# Reading a minibinder interface on a Streptomyces recombinase-domain protein

A tryptophan stands out at this site, its broad aromatic ring set on a helix beside a methionine. It belongs to the target, a resolvase/invertase-type recombinase catalytic domain-containing protein from Streptomyces.

Target sequence: MSPSTGQTSWMGQDNEVEAWMRGRTMRPVTNRGLYLRRKREQNNAVALETPVKRKRRIIAYALTEAGGQVNHTMAAVRHLIAEQGYDVVHELTDVHAPHTPLRRPGWAEARRLVGTGFADGIAALNREAVSLRDDEYEEELRWLGDRPALLLLVIHEAAA

Starting minibinder, 91 residues: MESLRERFLRYQALAREYAERLARERFGLDPSAYTLTVYPVKPYPADDDPSDIIFQFYLMYMRGEEVIKGVPVQVHRDEPEIAASDRDARR

Every structure and binding outcome here is a computer prediction, with nothing measured. Each mutant is ranked against the reference, the best design so far, and a swap is carried forward only if it improves on that design. All swaps are in the binder.

## The binder's strands and a loop

Swapping Tyr44 to Met, in the first strand, is predicted to be neutral. Neither the starting design nor this mutant settles reliably on the target, so contacts cannot show what trading a ring for a flexible chain does.

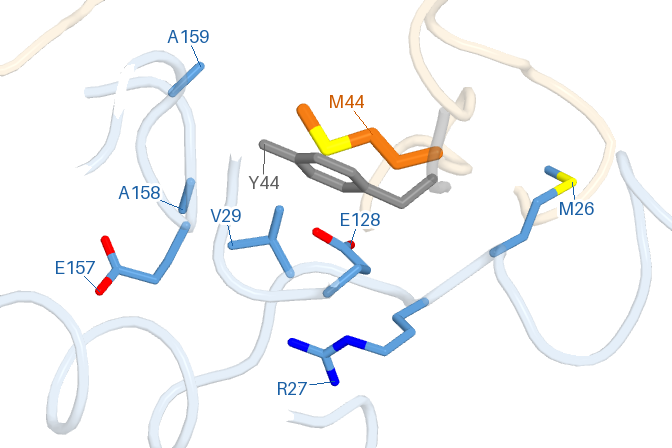
Tyr44 to Met near target Met26, Val29 and Ala158, with the old side chain gray, the new one orange and target residues blue. In every panel, a dashed line is a polar contact in that particular model; the description keeps to bonds found in a majority of the models.

Lys69 to Ser, in the third strand, is predicted to be tolerated, without benefit. The lysine's contacts are uncertain, and the short serine only grazes target His79.

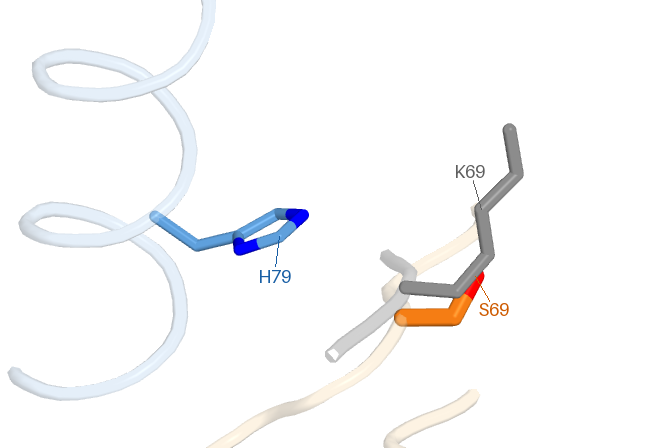
Lys69 to Ser, with target His79.

Tyr58 to Gly, in the second strand, is predicted to diminish binding. Neither version docks dependably, so contacts offer no explanation. Losing a large side chain and loosening the backbone may weaken the sheet.

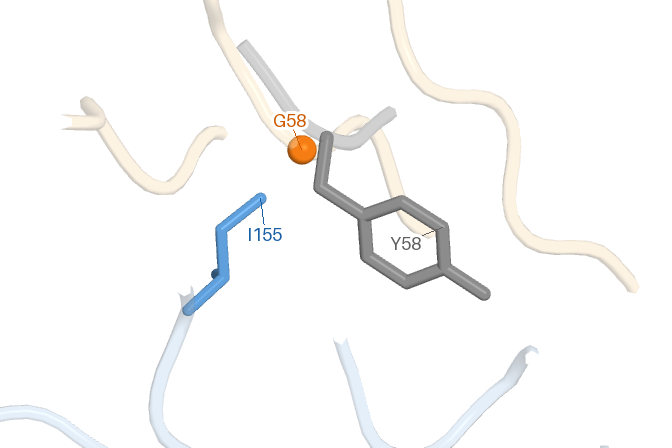
Tyr58 to Gly near target Ile155, with the old binder laid onto the new pose.

The loop swap Ala83 to Tyr leaves predicted affinity about level. Alanine's placement is uncertain, while tyrosine lies against target His156 and Ala159 and hydrogen-bonds to the backbone of Glu157 and Ala159. Plausible contacts alone do not guarantee improvement, and the starting design remains the reference.

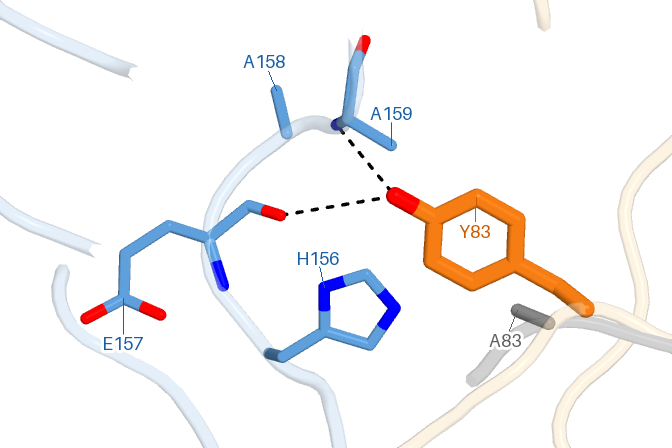
Ala83 to Tyr, with target His156 through Ala159.

Tyr39 to Leu, in the first strand, is predicted to boost binding greatly. Where the tyrosine had no dependable placement, leucine nestles against target His72 and Leu125. Its smaller, wholly nonpolar side chain probably fits this patch better than a long ring tipped with a hydroxyl. This mutant becomes the reference.

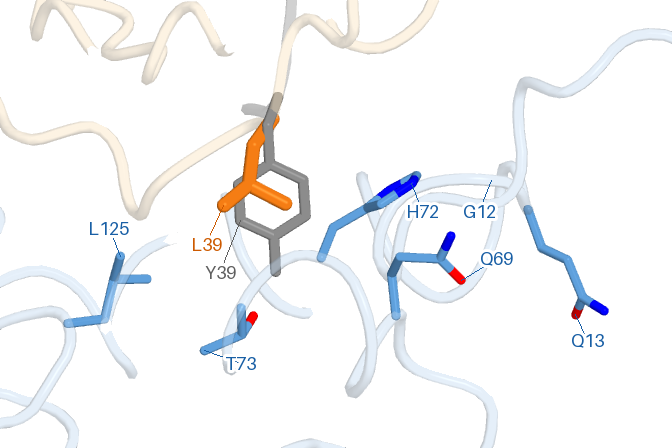
Tyr39 to Leu, with target Gln69, His72, Thr73 and Leu125.

## Along the target helices bearing Trp20 and His79

Pro43 to Glu, further along the first strand, is predicted to be neutral. Proline touches target Trp20, Met21 and Met26, and glutamate keeps all but Met21. The binder shifts, bringing its Phe8 and Pro40 onto Trp20 and its Arg5 into a salt bridge with target Glu18. Packing lost at binder Lys42 and Pro45 may offset these gains.

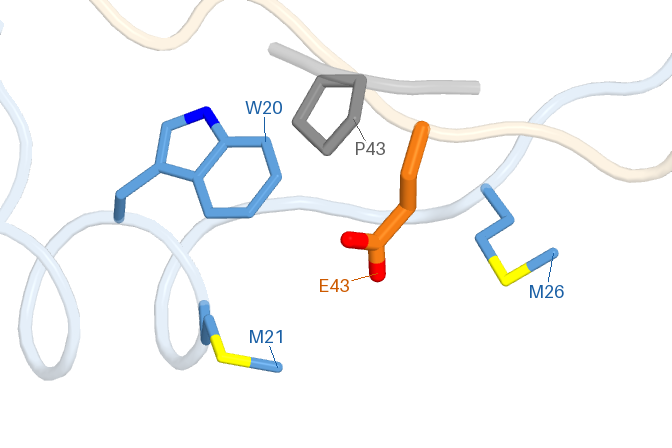
Pro43 to Glu, with target Trp20, Met21 and Met26.

Val67 to Ala, in the third strand, is predicted to be severely damaging. Valine rests against target Ala75 and His79 and makes a backbone hydrogen bond with His79. Alanine keeps only the His79 packing, and the binder moves. Valine's branched side chain, well suited to strands, likely both covers the target helix and holds the backbone in bonding position.

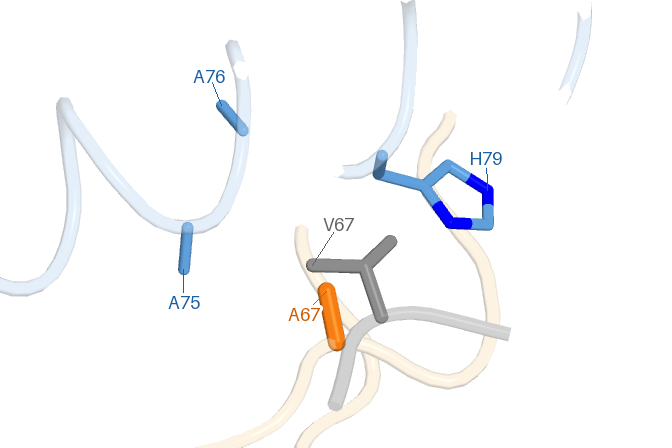
Val67 to Ala, with target Ala75, Ala76 and His79.

Arg5 to Asp, in the first helix, is predicted to be tolerated. Arginine's packing and salt bridge with target Asp14 disappear, and aspartate merely brushes target Gln7, Thr8 and Trp10. The repositioned binder gains a backbone hydrogen bond between its Ser85 and target His156, which may compensate.

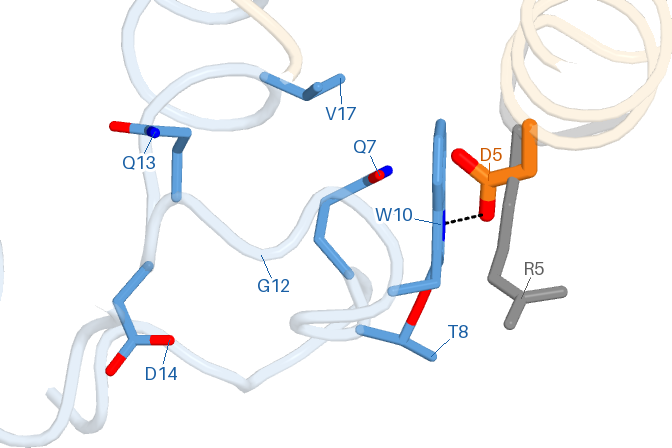
Arg5 to Asp, with target Gln7, Thr8, Trp10 and Asp14.

With Pro43 to Met, predicted affinity increases. Methionine keeps target Trp20 and Met21 and reaches Thr25 in place of Met26. As the pose adjusts, binder Phe8 and Pro40 meet Trp20, and binder Pro45 leaves Met26. Binder Lys42 trades packing against target Trp20 and Glu128 for a salt bridge with Glu128.

Glutamate also removed the proline and drew Phe8 and Pro40 in, without benefit. The likelier advantage is therefore a flexible, nonpolar side chain that molds to tryptophan and methionine. Met43 joins Leu39 in the reference.

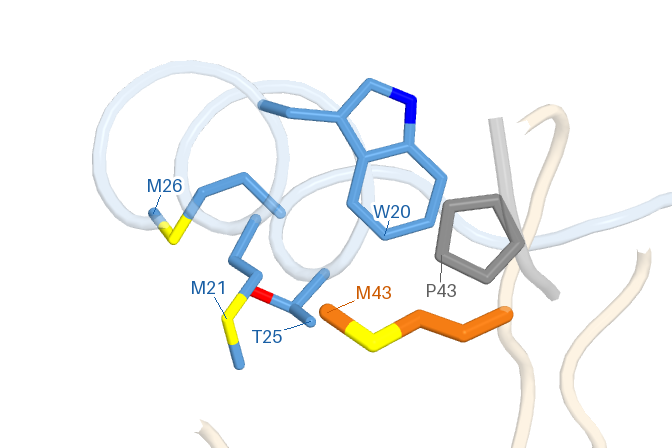
Pro43 to Met, with target Trp20, Met21, Thr25 and Met26.

## The binder's second helix and the target's tail

Asp86 to Gln, in the second helix, is predicted to be neutral. Aspartate skims target Arg37 and His156, whereas glutamine leans on His156 and hydrogen-bonds to the target backbone at Val154 and His156. Binder Arg5 and Ser85 also gain contacts. The new hydrogen bonds may do little more than replace bonds to water.

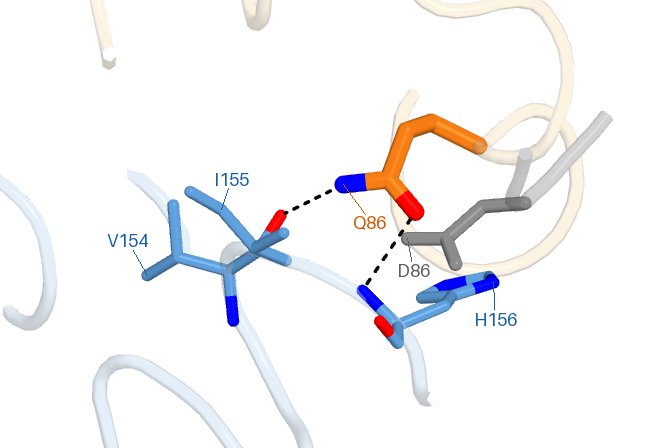
Asp86 to Gln near target Val154, Ile155 and His156, with the old binder laid onto the new pose.

Next door, Ser85 to Ala is predicted to be tolerated. Serine has no lasting target contact, while alanine makes a backbone hydrogen bond with target Arg37, and binder Pro45 regains target Met26. The hydroxyl seems dispensable, but removing it brings no advantage.

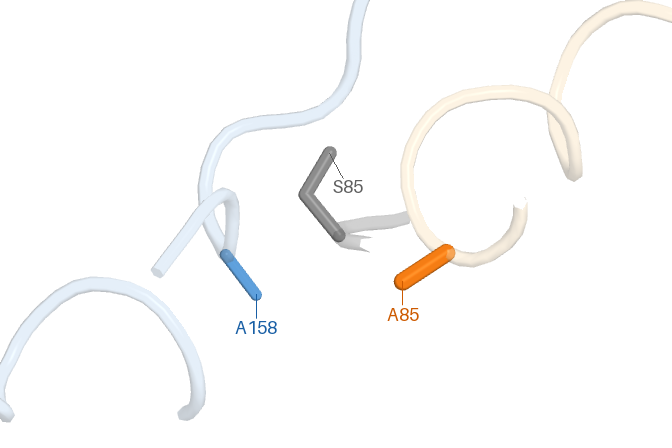
Ser85 to Ala, with target Ala158.

## Around target Val17 and Trp20

Arg5 to Gln leaves predicted affinity essentially unchanged. In this reference, arginine touches target Val17 and forms a salt bridge with Glu18. Glutamine keeps only Val17, and binder Met43 slips off target Trp20 as the pose moves. With both aspartate and glutamine tolerated, positive charge appears optional here.

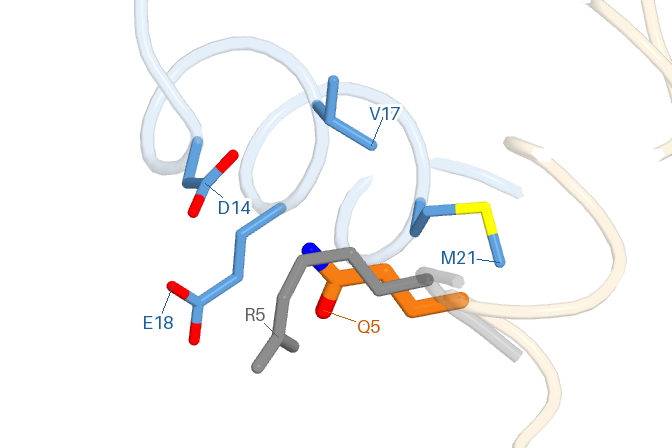
Arg5 to Gln, with target Asp14, Val17, Glu18 and Met21.

Leu4 to Tyr, also in the first helix, is predicted to be neutral. Leucine meets target Met21, and the larger ring adds Val17 and Glu18. The binder shifts, its Phe8 exchanging target Val17 for Met11 and its Pro40 reaching target Trp10. The extra bulk seems to rearrange the packing without improving it.

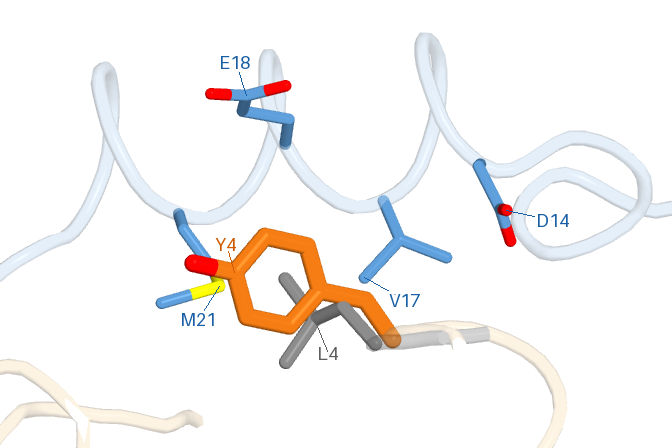
Leu4 to Tyr near target Val17, Glu18 and Met21, with the old binder laid onto the new pose.

In the first strand, Pro40 to Val is predicted to be tolerated. Both residues sit against target Trp20, although binder Phe8 loses target Val17 in the altered pose. Either compact, nonpolar side chain apparently serves beside the ring.

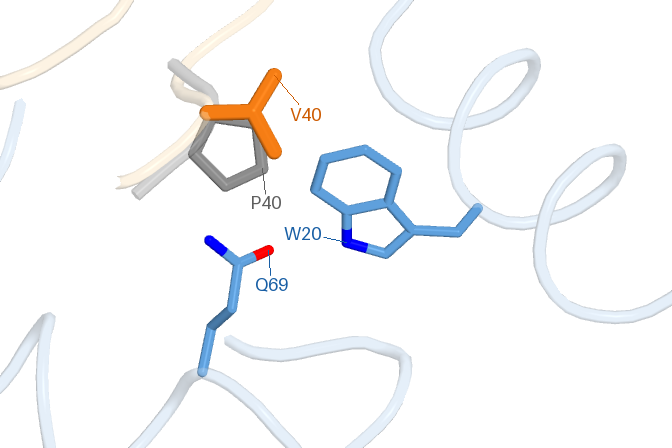
Pro40 to Val, with target Trp20 and Gln69.

## Across the binder's helices and sheet

Arg87 to Gln, in the second helix, is predicted to be neutral. Neither side chain holds a target contact, which may explain why the charge matters little. Added packing at binder Met43, Pro45 and Met60 does not lift the ranking.

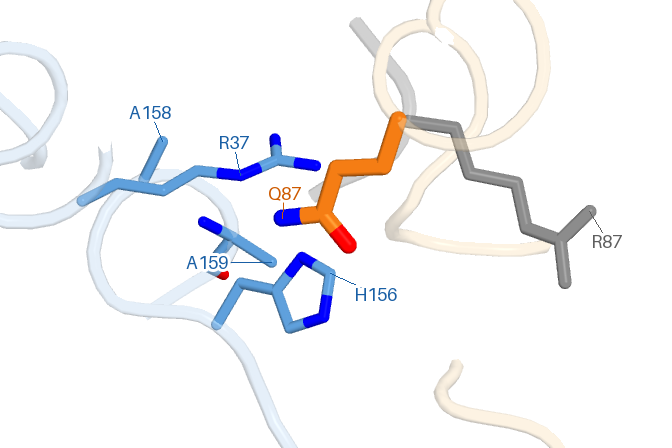
Arg87 to Gln, with target Arg37, His156, Ala158 and Ala159.

Predicted affinity holds steady with Ala13 to Gly, in the first helix. Neither residue engages the target consistently, though binder Pro45 picks up target Met26. Glycine usually destabilizes helices, but no cost is evident here.

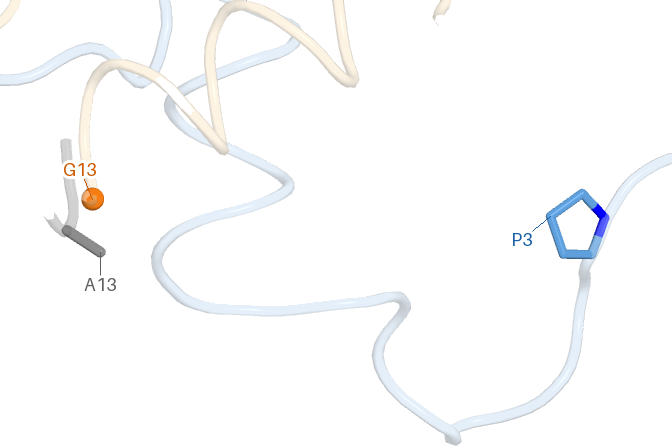
Ala13 to Gly, with target Pro3.

Ile68 to His, in the third strand, is predicted to be tolerated. Both residues only graze target His79, and binder Pro45 again gains target Met26. Neighboring strand side chains point in opposite directions, which may be why this position seems more forgiving than Val67.

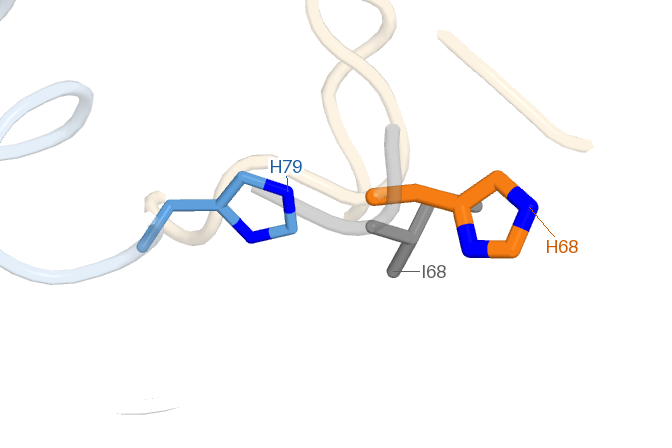
Ile68 to His, with target His79.

Lys42 to Thr, in the first strand, is computed to be favorable. Lysine's salt bridge with target Glu128 gives way to a hydrogen bond and packing with the same residue. The shifted binder gains contacts over the reference: its Leu39 with target His72, its Val41 with target Asn126, and its Met43 with target Arg24. Short, strand-favoring threonine may let the whole strand sit more snugly. This swap is kept.

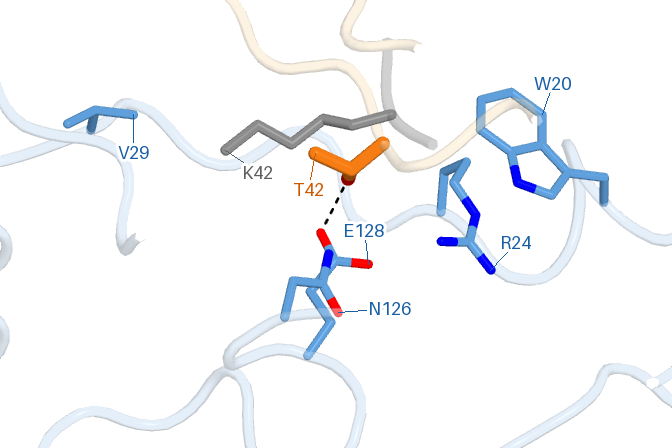
Lys42 to Thr, with target Trp20, Arg24, Asn126 and Glu128.

## The whole interface

The best design of the series combines Tyr39 to Leu, Pro43 to Met and Lys42 to Thr. Its predicted binding ranks far above the start, and its interface is modelled with confidence.

Final sequence: MESLRERFLRYQALAREYAERLARERFGLDPSAYTLTVLPVTMYPADDDPSDIIFQFYLMYMRGEEVIKGVPVQVHRDEPEIAASDRDARR

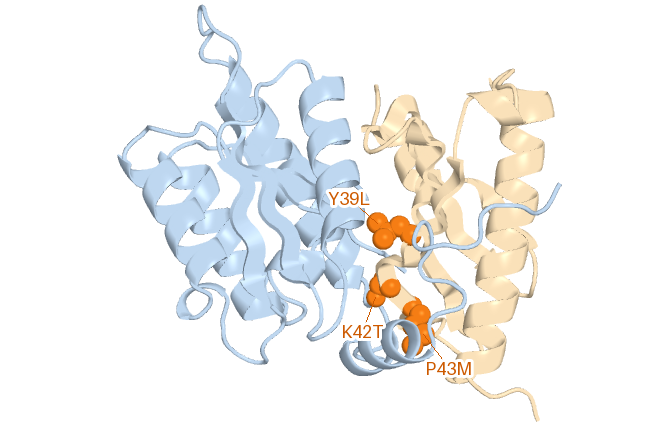
The final complex, with the target pale blue, the binder pale orange and the side chains that differ from the start as orange spheres.

The predictions favor a first strand fitted closely to the target. That means leucine at binder position 39 against target His72 and Leu125, a short hydrogen-bonding side chain at 42 beside target Glu128, and a flexible nonpolar one at 43 against target Trp20 and Met21. Binder Phe8 and a compact nonpolar residue at 40 also border the tryptophan.

On the other strands, they favor keeping branched Val67 against target Ala75 and His79, and aromatic Tyr58, which in the final model meets target Ala76, Val154 and Ile155. They argue against trimming these to alanine and glycine respectively, and against tyrosine at 39. Changing the charge at binder position 5 or adding hydrogen bonds to the target's tail offers little predicted return, so the fit of the strands deserves attention first.